A nanobody against a Mycolicibacter tail assembly chaperone

The starting design was a 123-residue nanobody, modelled with its CDR3 loop along a strand of a Mycolicibacter tail assembly chaperone and its CDR2 loop facing acidic helices. All structures and binding effects here were computed, and none was measured.

Target, possibly one domain of the protein: MSDDVTVDRPEFGNYPAGTEVFSAKFDAEDFLDPEFNDGREYPDGAIISIKRGKPIPQAWIIRHAGMDYDLRLKLYLKIFADDDALMAIFDLNDEAYKEFFDAWDEDGGVTPGKSPRSTKPSKRKKRR

Starting nanobody: QVQLQESGGGLVQPGGSLRLSCAASGDSLSNYVVGWYRQAPGHQRELVAVKRNGRPGKYTESVKGRFTISRDNARKMVYLQMNSLKPEDTAVYYCNAELRYWTGPLGDDTDYWGQGTQVTVSS

Numbering is sequential along each chain, with no antibody scheme. Binder residues Arg100, Trp102 and Gly104 paired backbone to backbone with target Lys25, Ser23 and Val21, while binder Arg52, Arg55 and Lys58 met target carboxylates. Each step mutated the baseline, the best design so far.

The first step, R52P, replaced a binder arginine that formed salt bridges with target Asp30 and Glu99. The predicted binding call was a loss. The variant could not be placed with confidence; proline lacks charge and constrains the backbone, and either could have mattered.

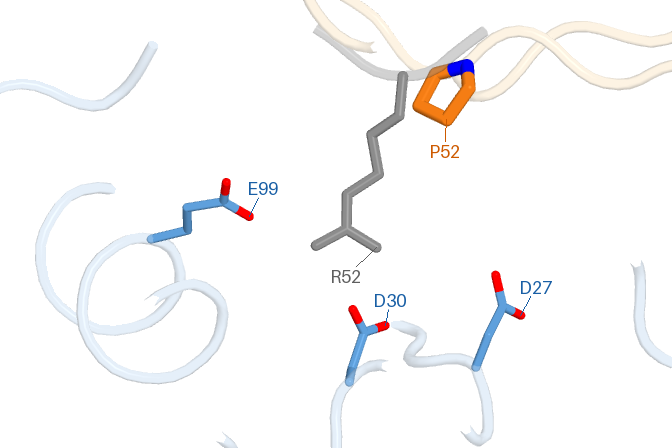
R52P with target Asp27, Asp30 and Glu99, showing the old side chain in gray, the new in orange and target residues in blue. Dashes in these pictures mark polar contacts in a single prediction; the discussion ignores those that don't recur across predictions.

R52K replaced the same arginine, with its bridges to target Asp30 and Glu99. On this prediction, it would make binding stronger. Lys52 bridged target Asp27 and Asp30, although binder Tyr101 lost a hydrogen bond and binder Asp111 a salt bridge. Lysine's compact charged tip perhaps fitted these aspartates better. R52K entered the baseline.

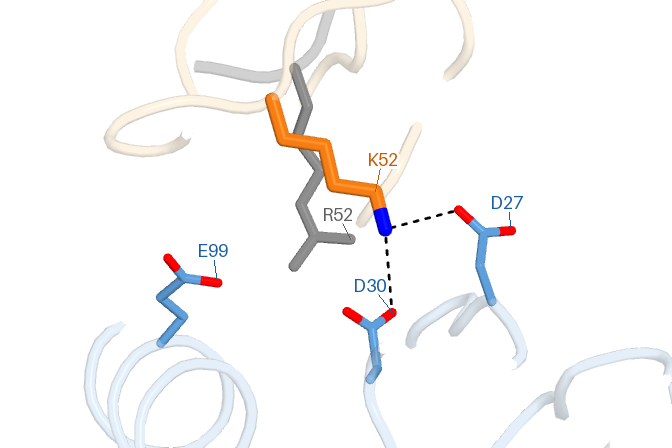
R52K with target Asp27, Asp30 and Glu99.

L99R changed a CDR3 leucine that only grazed target Lys25. Judged against the baseline, the variant's modelled hold was looser. Arginine made equally little contact, so the interface did not explain the result.

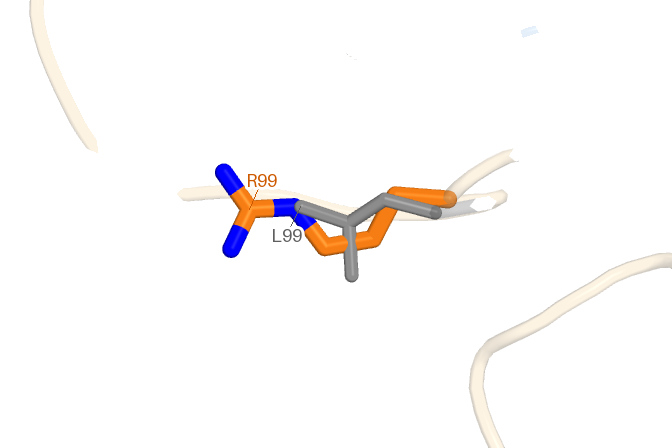
L99R, with no target residue near enough to draw.

R100K altered a binder residue that paired with the backbone of target Lys25 and bridged target Glu99. Predicted affinity decreased. Lysine kept the pairing, lay against target Lys25 and Phe26, and bridged Asp30 instead. Small gains elsewhere in CDR3 did not rescue it, suggesting that arginine offered something beyond charge, perhaps reach.

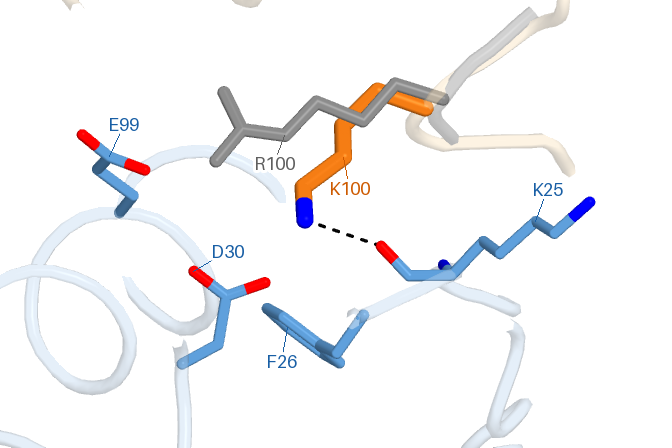
R100K with target Lys25, Phe26, Asp30 and Glu99.

The next step combined G54D and T103S. Binder Gly54 had no lasting target contact, while Thr103 rested on target Phe22 and Arg52. The computed call was a loss. Asp54 found no partner; Ser103 kept target Arg52 and hydrogen-bonded to Asp107 but left Phe22. Either the missing methyl group or added negative charge near an acidic surface could have been responsible.

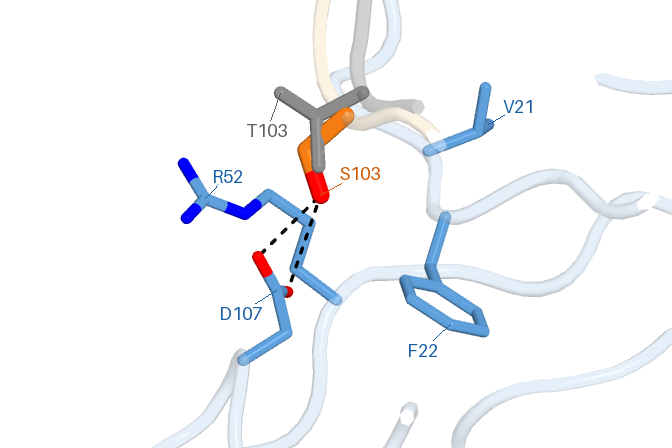
T103S with target Val21, Phe22, Arg52 and Asp107.

L99N returned to the leucine at the fringe of target Lys25. On this prediction, binding would be much weaker. No reliable pose emerged. Since leucine contributed so little directly, its role may have been to support the nanobody's own loop.

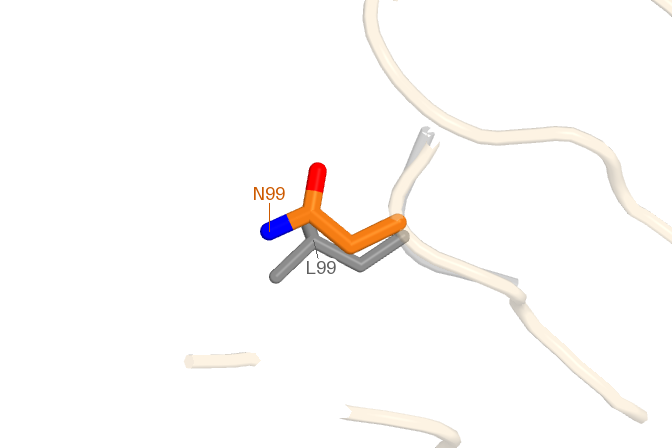
L99N, with no target residue within drawing range.

K52A removed the binder lysine bridging target Asp27 and Asp30. Against the baseline, the modelled hold was far looser, and the placement became uncertain. Alanine and proline both fared worse than the basic residues, pointing to a need for positive charge here.

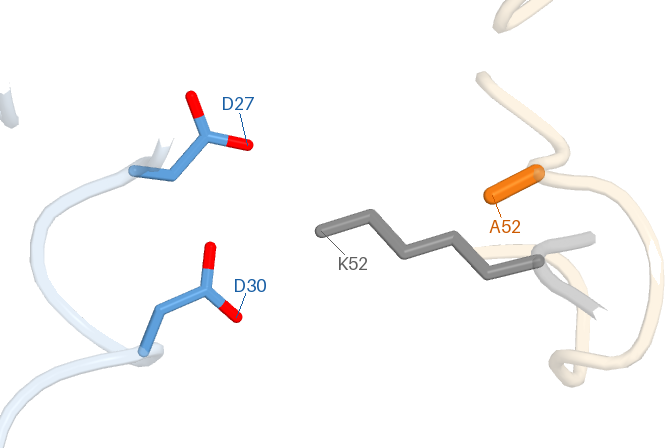
K52A with target Asp27 and Asp30.

G54H and W102S came together. Binder Gly54 had no steady partner, whereas Trp102 paired with the backbone of target Ser23 and covered Ser23, Ala24, Lys25 and Ile47. Predicted affinity fell sharply. The nanobody shifted, His54 made no lasting contact, and Ser102 retained only the backbone bond. Lost packing was one possible cause, but the two mutations could not be separated.

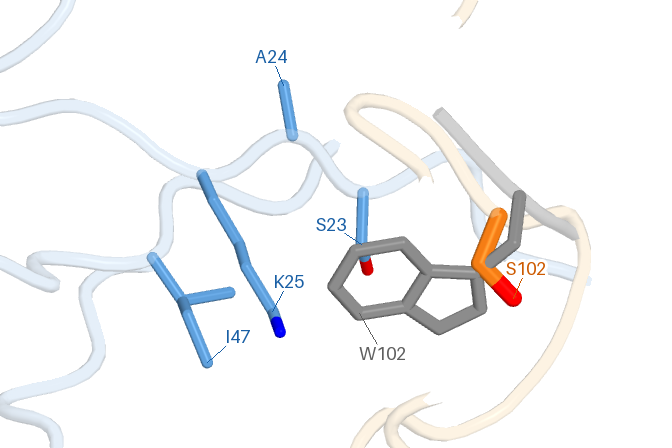
W102S with target Ser23, Ala24, Lys25 and Ile47.

R55T replaced a CDR2 arginine that bridged target Asp30, Glu95 and Glu99 and leaned on Glu95. The predicted call was a large loss. No dependable complex was found, probably because short, neutral threonine could neither reach nor balance this acidic cluster.

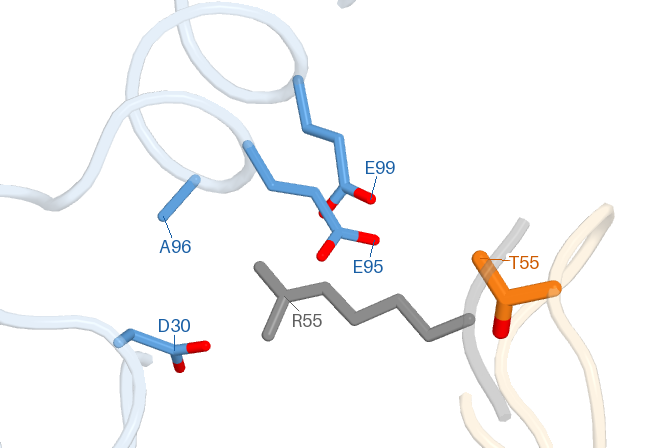
R55T with target Asp30, Glu95, Ala96 and Glu99.

W102V and G104D altered the binder tryptophan spread over target Ser23 to Lys25 and Ile47, and the glycine paired with the backbone of target Val21. On this prediction, the pair would make binding much weaker. The pose was unresolved. Glycine permits backbone angles that aspartate may have resisted, but neither mutation was tested alone.

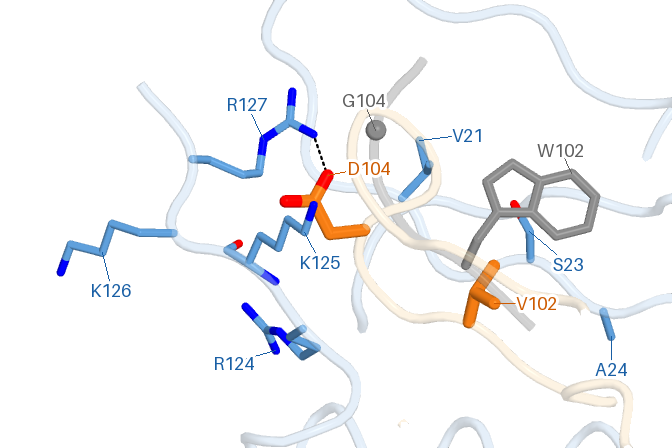
W102V and G104D with target Val21, Ser23, Ala24 and Arg124 to Arg127.

N53R changed a CDR2 asparagine that just brushed target Glu99. Relative to the baseline, the modelled hold was firmer. Arg53 lay along target Glu99 and Ala103 and bridged Glu106. Its long side chain apparently supplied both packing against the helix and charge for an unused carboxylate. N53R joined R52K in the baseline.

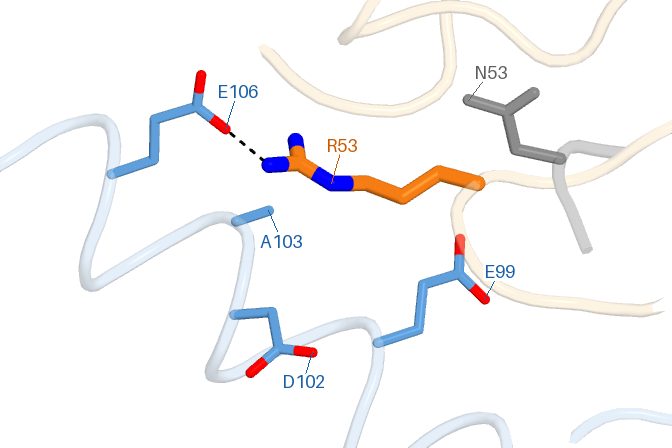
N53R with target Glu99, Asp102, Ala103 and Glu106.

L99K again replaced the leucine skimming target Lys25. Computed affinity decreased greatly. Lysine hardly met the target either, but the nanobody moved, gaining some polar contacts while binder Arg53 lost its grip on target Glu99, Ala103 and Glu106. As with arginine and asparagine, a polar replacement may have unsettled CDR3.

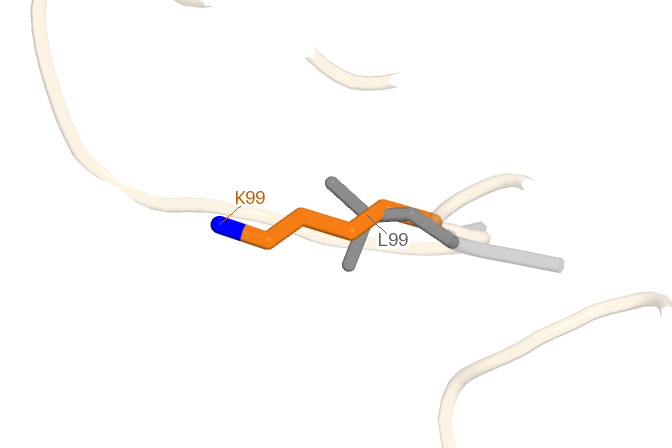
L99K, with no target residue close enough to show.

R55E reversed the charge of the binder arginine, which now bridged target Asp30 and Glu99 and rested on Glu95. The predicted call was a heavy loss. The variant had no trustworthy pose. Glutamate would likely be repelled here, consistent with the need for positive charge that threonine had suggested.

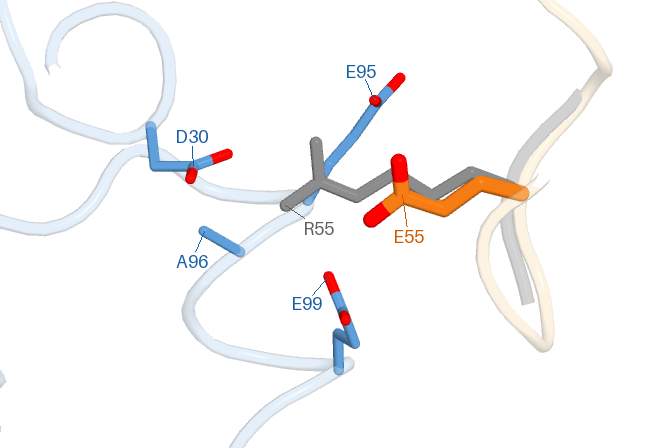
R55E, laid onto the earlier design's pose, with target Asp30, Glu95, Ala96 and Glu99.

R55Y and Y101K changed that same arginine and a binder tyrosine nestled among target Phe22, Ala24, Glu99, Phe100 and Ala103, its hydrogen bond going to Glu99. On this prediction, binding would be far weaker. No position could be assigned confidently. One mutation removed charge from an acidic site and the other put charge into a largely nonpolar one, so either could have sufficed.

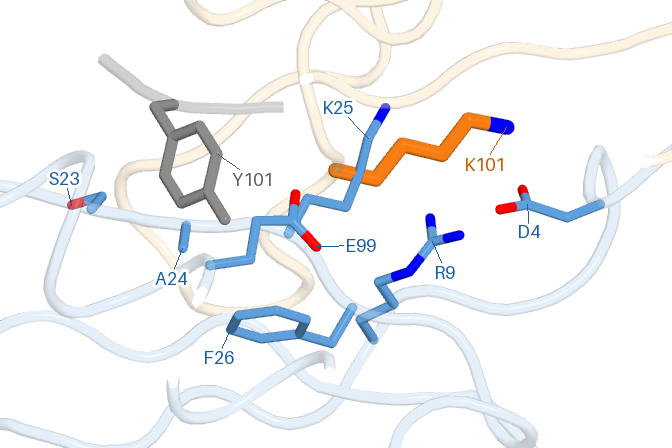
Y101K, laid onto the earlier design's pose, with target Ser23 to Phe26 and Glu99 among the residues drawn.

V33A and W102T paired a CDR1 valine lacking steady target contact with the tryptophan covering target Ser23, Ala24, Lys25 and Ile47. Judged against the baseline, the predicted hold was firmer. Ala33 stayed out of contact, and Thr102 kept only the backbone bond to target Ser23. The pose shifted: binder Lys52 and Arg100 both gained bridges to target Asp27, while Arg100 left Phe26, Asp30 and Glu99.

Tryptophan's packing was therefore dispensable in this setting. Threonine favors strands, but so does the valine tried earlier, and the partner mutations differed each time, so neither V33A nor W102T could be credited alone. Both entered the baseline.

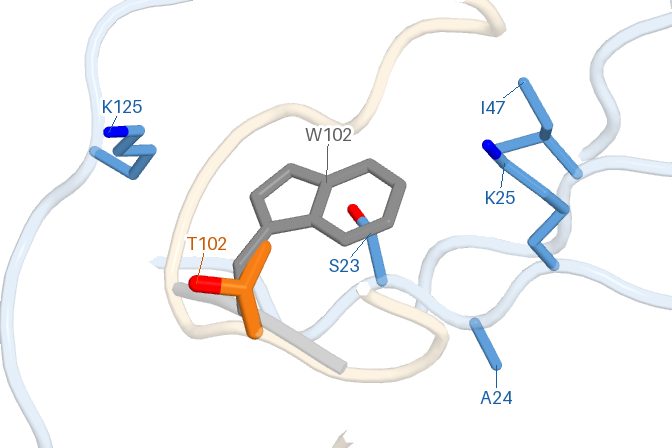
W102T with target Ser23, Ala24, Lys25, Ile47 and Lys125.

Y101K was then tested alone, replacing the tyrosine that contacted target Phe22, Ala24, Phe26, Glu99, Phe100 and Ala103 and hydrogen-bonded to Glu99. Predicted affinity dropped steeply. Lys101 made no stable contact, the nanobody moved, and binder Arg53 and Arg55 lost packing against the helix. The aromatic ring probably anchored the pose in a way that flexible, charged lysine could not.

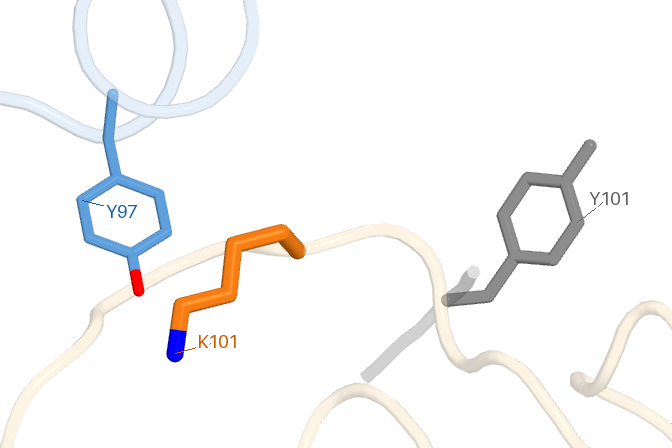
Y101K, with the old binder laid onto the new pose and target Tyr97 drawn.

The best design carried V33A, R52K, N53R and W102T. It was predicted to bind far better than the start, with a confidently modelled interface.

Final nanobody: QVQLQESGGGLVQPGGSLRLSCAASGDSLSNYAVGWYRQAPGHQRELVAVKKRGRPGKYTESVKGRFTISRDNARKMVYLQMNSLKPEDTAVYYCNAELRYTTGPLGDDTDYWGQGTQVTVSS

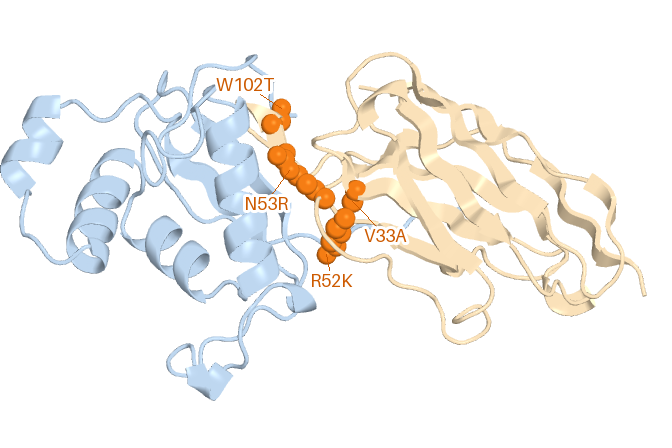
The final complex, with the target pale blue, the binder pale orange and side chains that differ from the start as orange spheres.

Overall, the predictions favored long, basic CDR2 side chains facing the target's carboxylates: lysine at binder position 52 for Asp27, Glu29 and Asp30, arginine at 53 for Glu106, and arginine at 55 for Asp30 and Glu99. In CDR3, they favored Tyr101 in the nonpolar patch around target Phe22, Phe26 and Phe100, and arginine over lysine at 100. Binder positions 100, 102 and 104 carried the backbone pairing with the target strand, and threonine served at 102 when accompanied by Ala33.

The predictions argued against removing or reversing the charge at binder positions 52 and 55, putting lysine at 101, or replacing Leu99 with a polar residue, despite its scant target contact. Keeping Gly54, Thr103 and Gly104 was the cautious reading, since their replacements lost ground only in pairs.